Interface edits in an antibody Fv against a Cytophagia viral A-type inclusion protein

A glutamate on an acidic helix of the target, the viral A-type inclusion protein from Cytophagia, sits where the antibody's heavy-chain and light-chain loops meet. Nearby, methionines and aromatic residues form a hydrophobic patch. All structures and outcomes described here are computed, and none comes from measurement.

Target sequence: MIMKSNPFFHILLLLGLLASCKQSEETAVKELNDSVMTLHDELMPKTEQIIQLKGSLDSLSNGPDSVHVKKLIQSLDKADNEMMNWMHQFSIDSLSSMDFKAKISYLHEQLNKLKSVETFTDSTLNAANQYKK

Starting Fv: VH: EVQLVQSGAEVKKPGASVKVSCKASGYRFANYAIHWVRQAPGQGLEWIGGIWPFFGYTKYRRKFQGRVTMTADTSTSTVYMELSSLRSEDTAVYYCTRRGPYGSGSGLAYWGQGTLVTVSS VL: DVQVTQSPSSLSASVGDRVTITCRSSQSLLLSNGRNFLSWYLHKPGKAPQLLIYGASNRASGVPDRFSGSGSGTDFTLTISSLQPEDFATYYCLQVYYYPYTFGQGTKVEIK

Folding the sequences together gives this model.
Amino acid sequence: MIMKSNPFFHILLLLGLLASCKQSEETAVKELNDSVMTLHDELMPKTEQIIQLKGSLDSLSNGPDSVHVKKLIQSLDKADNEMMNWMHQFSIDSLSSMDFKAKISYLHEQLNKLKSVETFTDSTLNAANQYKK
Amino acid sequence: EVQLVQSGAEVKKPGASVKVSCKASGYRFANYAIHWVRQAPGQGLEWIGGIWPFFGYTKYRRKFQGRVTMTADTSTSTVYMELSSLRSEDTAVYYCTRRGPYGSGSGLAYWGQGTLVTVSS
Amino acid sequence: DVQVTQSPSSLSASVGDRVTITCRSSQSLLLSNGRNFLSWYLHKPGKAPQLLIYGASNRASGVPDRFSGSGSGTDFTLTISSLQPEDFATYYCLQVYYYPYTFGQGTKVEIK
């Protein structure tokens, strides 16, 4: 069987490669977007824990260990504010105006910001829970 | 005290639309997604999609894309799921549900009572 | 889409029996944070599903300790150590990391 060099074959092969790259970028955007939303959903129960711990600690804020307790409350407030600030600045609408490379870059940045919020929230919750032991 | 209360049963003809409501209480409505799950007679549970009220973001299972619309009204803490172009296989009990408070990897802990939608010719 | 497959599809058992149900995911549900995004549910006709196990191995509030979950990554197990009359139901696993969320096909546990 003799294979002939055909300019249509080269064009079709090139178009296939371009379609494959587009599909790969679409998959990357979907996976990143899903990761951002999943991490958000994992963090929201922790904001409820913050509220509960602040309430518990508030009753101790005028007692003998008031300086340490007030610092714990300030850290809990900061963790909650960081989560709320992330939520307010994350923009689904902005994604619709971006090309795939911009979407991937934005979502990576947002996921990294949200991971930093998680790290601080976890550290703060751990410190407050240790104090309550 | 987290409660999800759904609208009542519906009977529809093929080609019609249905809109099921889910009123949430006992938590900060904007903070959690509401997911919709259905079960047709003799079938397993099937996730339809979800809505994140704060972001106005929706995610739908592909088979429902183009037929389902989820909306939220933050003033009444209510989500709606509208399913159009109804078919007999859409006969099912429809549940709204919310993720639990158990931290990482939480499952769907809070469920509405379910809404039976019957599609018959 | 992530496929989640349960085994067996149904089983017959007597009160007091140990029951084991398995769930296999087509992708690992153990994420880089060390957490498994797999949950187990009990479902009876006319009632909403009830969360039994979250995070592969944690009992939800109010769930009796005869229910336990184990496994990690792609293979998970629900164990009922001593079956009670109220445990005859259909059981589902659900993965809650990848969209769409996907249920196993269910395991019907019937009285022998």

Residues are numbered sequentially along each chain, without an antibody numbering scheme. Each step edits the reference, meaning the best design so far, and is compared with it.

Step 1. Heavy-chain W52N is paired with light-chain Y97S. W52, in CDR-H2, lies against target M37 and D41 and hydrogen-bonds to D41; Y97, in CDR-L3, rests on target T38 and bonds to it through the backbone. The variant ranks far worse and is dropped. No reliable complex is predicted, so new contacts cannot be read. Both edits remove large rings, and lost packing is a plausible cause.

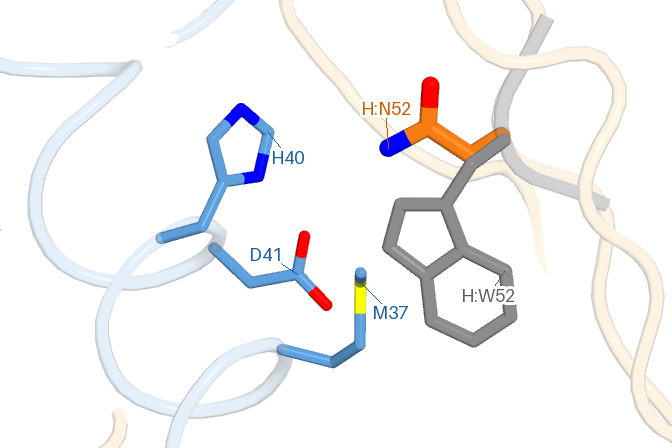
Heavy-chain W52N beside target M37, H40 and D41, with the old side chain gray, the new one orange and target residues blue. Here and below, any dashes link polar atoms that lie close in one sampled model; some don't hold up in repeat predictions, and the text doesn't count them.

Step 2. The edits are heavy-chain W52F and R99G. W52 covers target M37 and D41, while R99, in CDR-H3, leans on D41 and forms a salt bridge with target E42. This pair ranks far worse, with no dependable placement on the target. Phenylalanine lacks tryptophan's hydrogen-bond donor, and glycine removes a positive charge facing an acidic surface; either loss could be responsible.

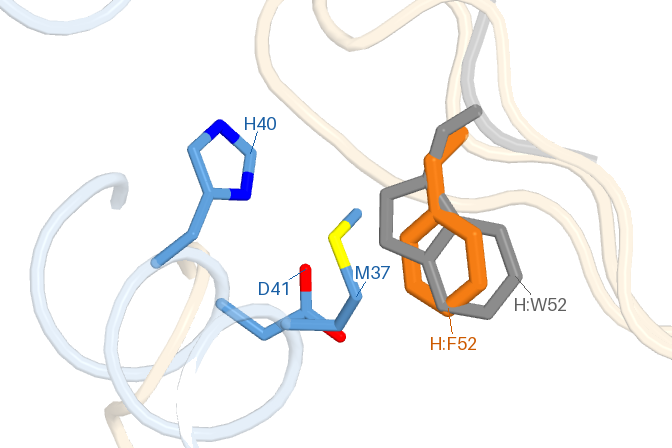
Heavy-chain W52F, overlaid on the reference pose, with target M37, H40 and D41.

Step 3. Heavy-chain W52V accompanies heavy-chain G103F, replacing the tryptophan at target M37 and D41 and a CDR-H3 glycine that grazes target E42 and P45. The result ranks far worse, and its binding geometry is uncertain. Every replacement of W52 has now fared badly, suggesting that the indole matters, although none was made alone. Here the added phenylalanine may also crowd the loop.

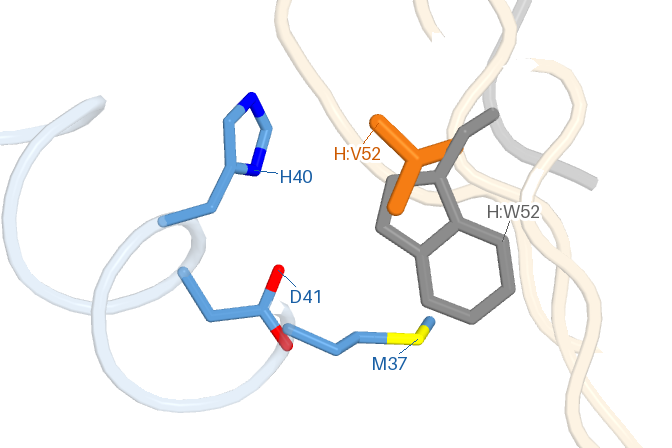
Heavy-chain W52V with target M37, H40 and D41.

Step 4. Heavy-chain F54Y and R99M are made together. F54, in CDR-H2, sits against target M87 and H88, and R99 meets target D41 and E42. The design ranks far worse and yields no trustworthy complex. Methionine keeps much of arginine's length but cannot complement those acids, while tyrosine's hydroxyl may be awkward in a largely nonpolar contact. The two effects cannot be separated.

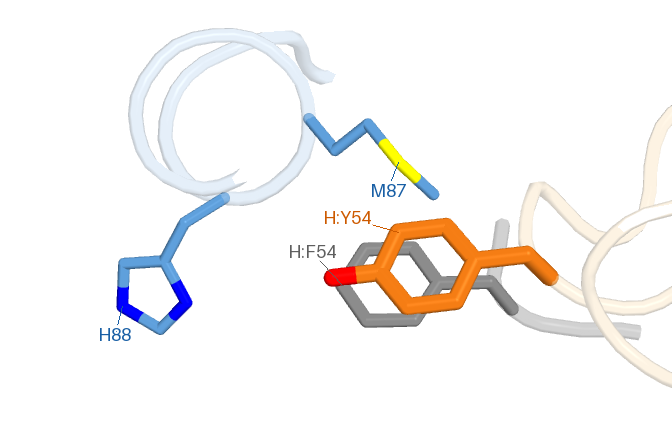
Heavy-chain F54Y with target M87 and H88.

Step 5. This step combines heavy-chain R28Y and F54Q. R28, in CDR-H1, only brushes target I51 and M84, whereas F54 is packed against target M87 and H88. The combination ranks far worse, leaving no clear pose to inspect. Exchanging a hydrophobic ring for a flexible amide plausibly weakens the predicted hold on the methionine patch, though the other edit may contribute.

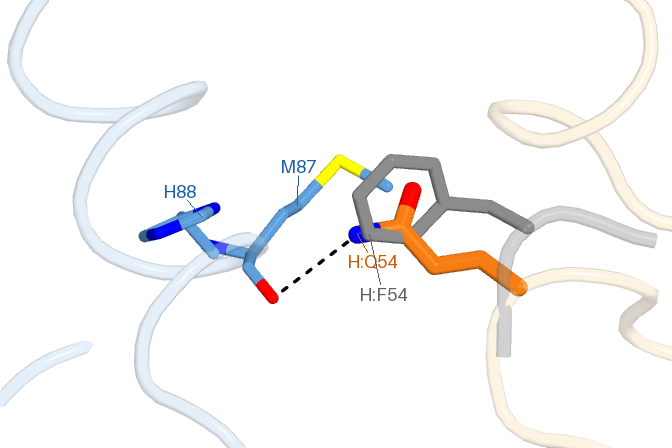
Heavy-chain F54Q with target M87 and H88.

Step 6. Heavy-chain S106R is joined by light-chain Y99E. S106, in CDR-H3, skims target E42. Y99, in CDR-L3, lies on target D34 and hydrogen-bonds to target D41 and, through its backbone, K30. The variant ranks far worse and cannot be placed with confidence. A glutamate facing target aspartates would probably be repelled, and arginine, despite its suitable charge, may be too large for the serine's place.

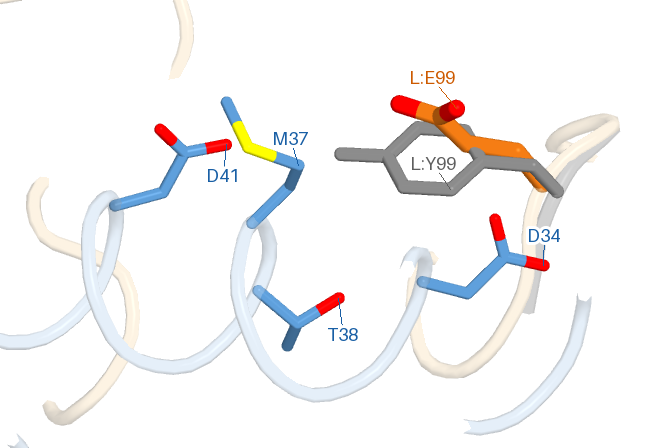
Light-chain Y99E, overlaid on the reference pose, with target D34, M37, T38 and D41.

Step 7. The edits are heavy-chain G105Y and light-chain Y99N. The backbone of G105, in CDR-H3, hydrogen-bonds to target E42, and Y99 contacts target K30, D34 and D41. The design ranks far worse, with no reliable interface. Glycine lets a backbone turn tightly and approach closely, so a tyrosine there could disrupt the loop, but the light-chain edit is not excluded.

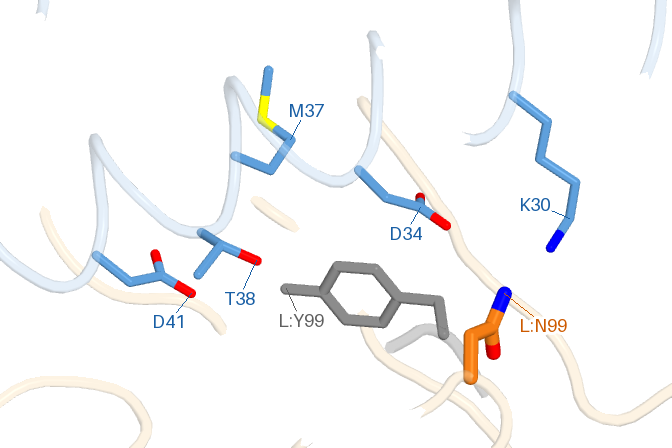
Light-chain Y99N with target K30, D34, M37, T38 and D41.

Step 8. Heavy-chain R98Q comes with light-chain F37K. R98, in CDR-H3, has no consistent target contact; F37, in CDR-L1, rests on target E42. The pair ranks about the same and is not kept. K37 still lies against E42 and adds a salt bridge, and heavy-chain R28 gains bonds to target T47 and E48. However, hydrogen bonds from the heavy-chain S104 backbone to E42 and from light-chain Y99 to target D41 disappear, so gains and losses may cancel.

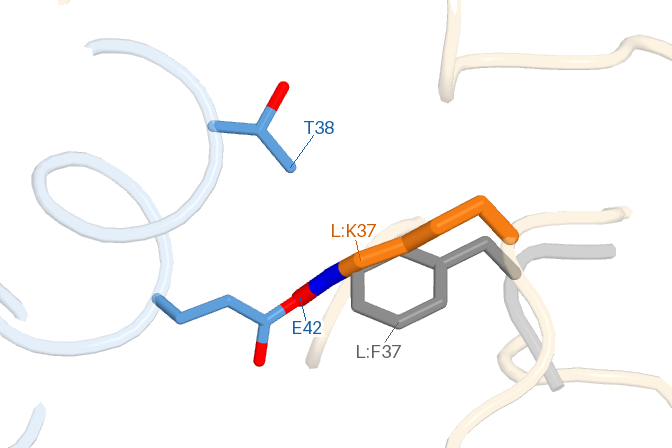
Light-chain F37K with target T38 and E42.

Step 9. Heavy-chain R99N and light-chain Y97S replace the arginine at target D41 and E42 and the tyrosine on target T38. Together they rank worse. N99 hydrogen-bonds to the D41 backbone but makes no salt bridge, S97 hardly reaches T38, and heavy-chain S104 loses its backbone bond to E42. All the R99 replacements accompany a decline, consistent with a preference for a long, positive side chain, though each has a companion edit.

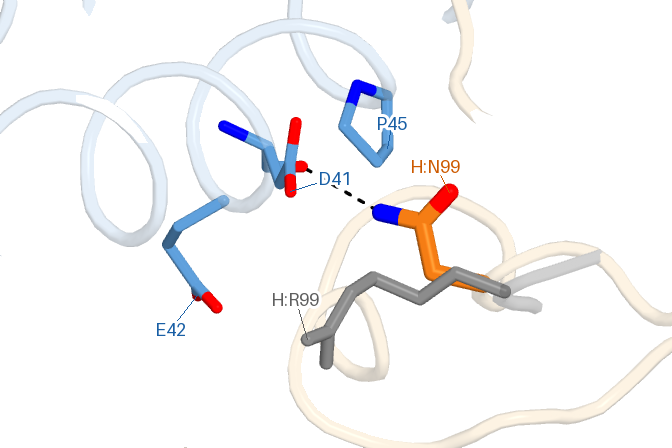
Heavy-chain R99N with target D41, E42 and P45.

Step 10. Heavy-chain G103D is combined with light-chain F37L. G103 lightly touches target E42 and P45, and F37 lies on E42. The variant ranks worse. L37 preserves that packing, but D103 finds no stable partner. Heavy-chain Y102 gains contacts with target P45 and Q49, while heavy-chain S104 loses its backbone bond to E42. An added carboxylate near the acidic helix may push CDR-H3 into a less favorable arrangement.

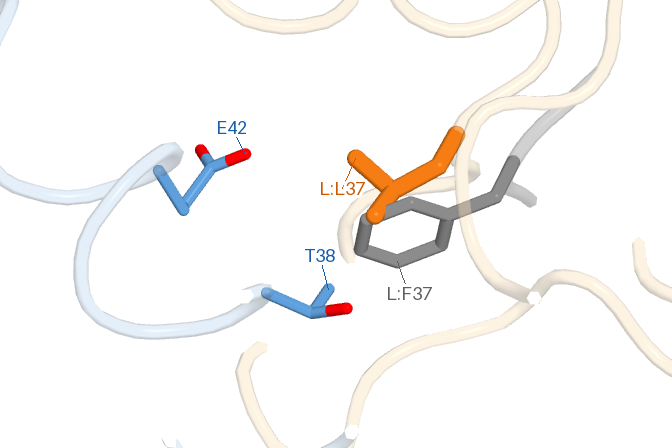
Light-chain F37L with target T38 and E42.

Step 11. Light-chain Y97N and Y99S alter CDR-L3, where Y97 contacts target T38 and Y99 contacts target K30, D34 and D41. The ranking is essentially unchanged, and the starting design remains the reference. N97 makes no lasting contact and S99 only grazes D34. These rings therefore seem dispensable, which points toward the heavy-chain edits in steps 1, 7 and 9, although the light-chain substitutions there differ.

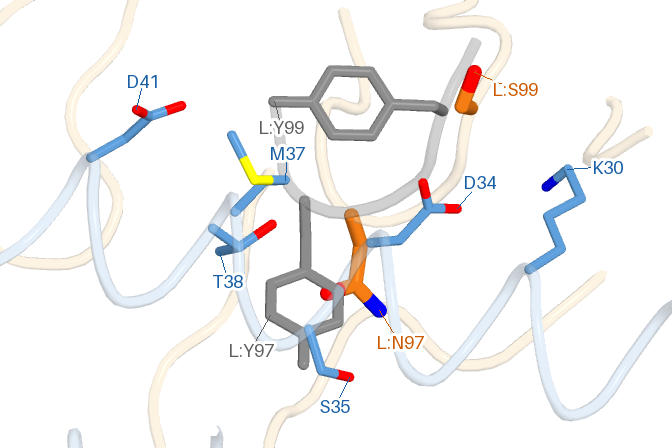
Light-chain Y99S and Y97N with target K30, D34, S35, M37, T38 and D41.

Step 12. Light-chain S32T and N33K change neighboring CDR-L1 residues, neither of which steadily touches the target. This design ranks far better and becomes the reference, carrying both edits forward. K33 lies against target E118 and forms salt bridges with E118 and D122, while T32 brushes target K115. Light-chain Y97 and Y98 gain packing on target S35 and E31, respectively, although heavy-chain K59 loses its salt bridge to target D34. Lysine's reach to another acidic patch is the likeliest explanation, but its effect is not isolated from the threonine's.

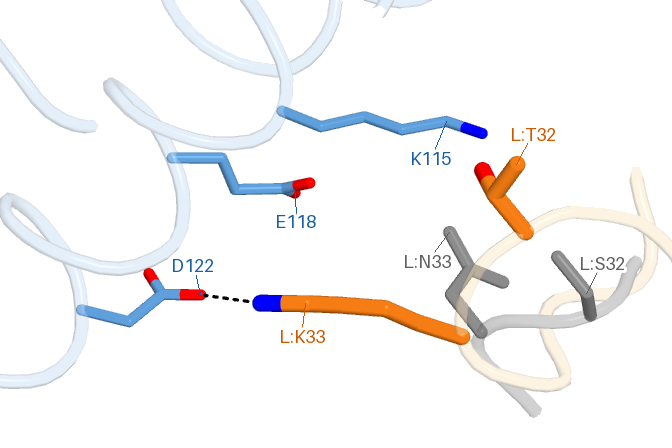
Light-chain N33K and S32T with target K115, E118 and D122.

Step 13. Heavy-chain Y102P is paired with light-chain Y97L. Y102, in CDR-H3, has no regular target contact; Y97 now packs against and hydrogen-bonds to target S35 and T38. The pair ranks better, and both edits enter the reference. L97 keeps the packing and backbone bond at T38, and P102 skims target P45, E48, Q49 and Q52. Heavy-chain N31 gains contact with target M84 and M87, while heavy-chain R99 loses its salt bridge to target E42. Proline may stiffen the loop in a useful shape, but the contacts do not clearly explain the gain.

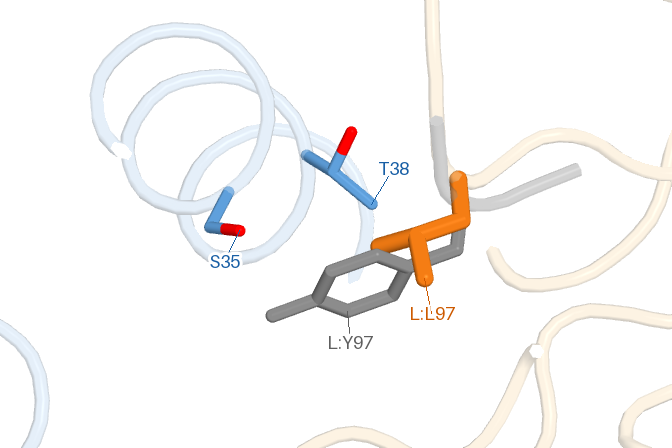
Light-chain Y97L with target S35 and T38.

Step 14. The edits are light-chain L31F and Y99T. L31, in CDR-L1, just reaches target S35 and L39; Y99 rests on target D34 and makes backbone bonds to target K30 and D34. The variant ranks about level with the reference and is set aside. F31 settles against S35 and L39, and T99 keeps the tyrosine's contacts while adding a hydrogen bond to D34. Lost bonds between heavy-chain CDR-H3 and target E42 and P45 may offset these additions.

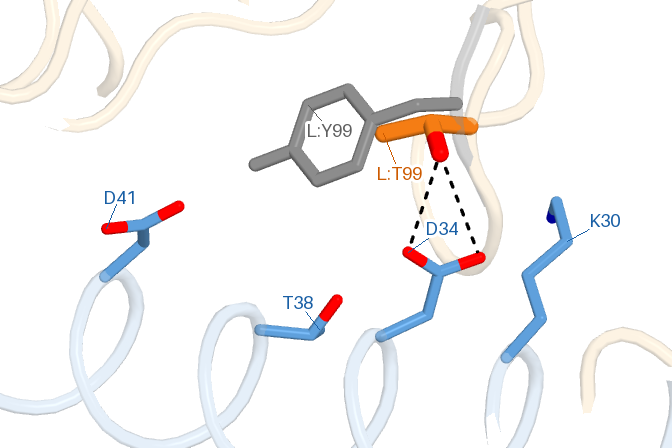
Light-chain Y99T with target K30, D34, T38 and D41.

Step 15. Light-chain Y98N and Y101L both lie in CDR-L3. Y98 sits on target E31 and D34, whereas Y101 has no persistent target contact. The ranking hardly moves, so the reference stands. N98 retains only glancing contact, and L101 makes none consistently. Heavy-chain R99 gains a salt bridge to target D41, and the CDR-H3 backbone gains bonds to target E42, perhaps compensating for the lost ring packing.

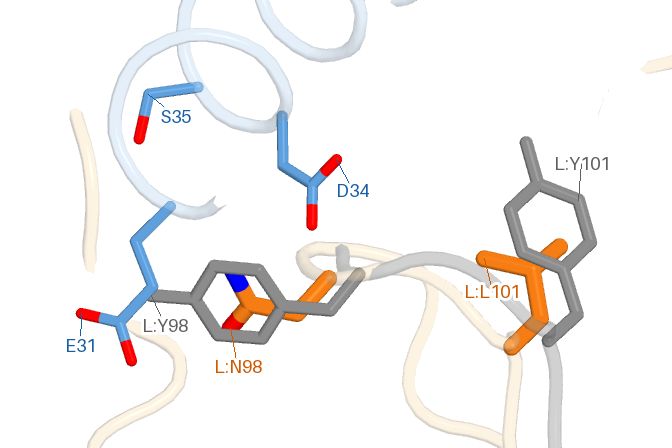
Light-chain Y98N and Y101L with target E31, D34 and S35.

Step 16. Heavy-chain Y110M accompanies light-chain Y99K. Y110, in CDR-H3, grazes target E48, while Y99 lies on target D34 with backbone bonds to target K30 and D34. The result ranks worse and is discarded. K99 preserves those contacts without forming a salt bridge, and M110 has no steady partner. Heavy-chain N31 loses its packing on target M84 and M87. That shift may outweigh the restored bridge from heavy-chain R99 to target E42, but the responsible edit is unclear.

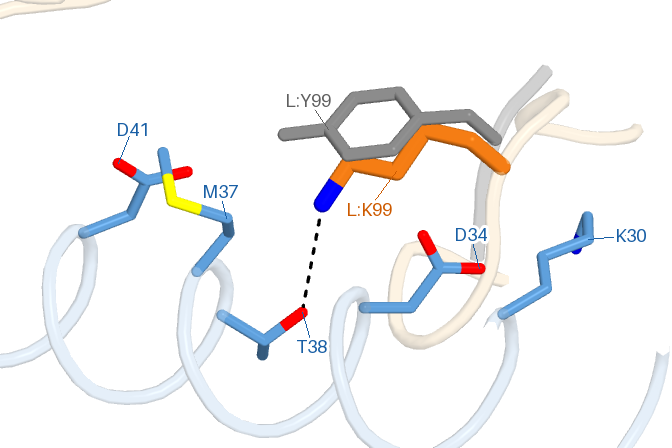
Light-chain Y99K with target K30, D34, M37, T38 and D41.

The best design overall is that of step 13, carrying heavy-chain Y102P and light-chain S32T, N33K and Y97L. It ranks far better than the start, and its interface is predicted with confidence.

Final Fv: VH: EVQLVQSGAEVKKPGASVKVSCKASGYRFANYAIHWVRQAPGQGLEWIGGIWPFFGYTKYRRKFQGRVTMTADTSTSTVYMELSSLRSEDTAVYYCTRRGPPGSGSGLAYWGQGTLVTVSS VL: DVQVTQSPSSLSASVGDRVTITCRSSQSLLLTKGRNFLSWYLHKPGKAPQLLIYGASNRASGVPDRFSGSGSGTDFTLTISSLQPEDFATYYCLQVLYYPYTFGQGTKVEIK

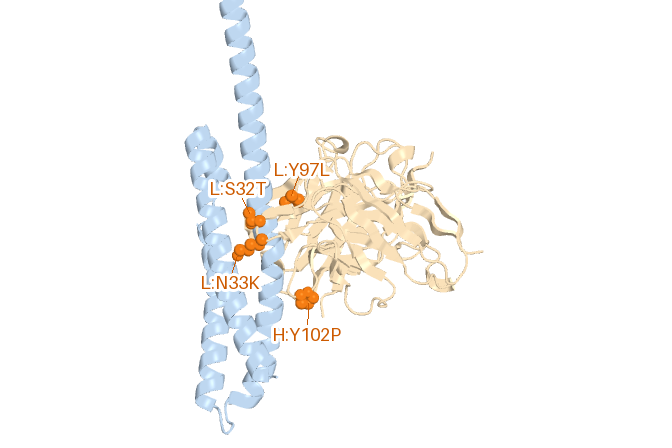
The whole final complex, with the target pale blue, the binder pale orange and side chains that differ from the start as orange spheres.

The predictions favor an aromatic heavy-chain core: W52 against target M37 and D41, and F54 against target M87 and H88, with the untested heavy-chain F55 sharing that patch. Beside target D41 and E42, they favor keeping heavy-chain R99 and the small residues at heavy-chain 103 to 106, which let the backbone approach the helix. The largest predicted gain comes with light-chain T32 and K33, the lysine reaching target E118, and a further gain with heavy-chain P102 plus light-chain L97 on target T38.

Light-chain positions 97 to 99 appear more tolerant, accepting several smaller, uncharged side chains. The predictions disfavor replacing heavy-chain W52, F54 or R99, putting bulk or negative charge into the glycine-rich part of CDR-H3, and placing either charge at light-chain 99. Because all edits come in pairs, these preferences remain inferences. Added positive charge is not automatically favored on this acidic target, and appears most useful where it reaches carboxylates from a position that previously made no contact.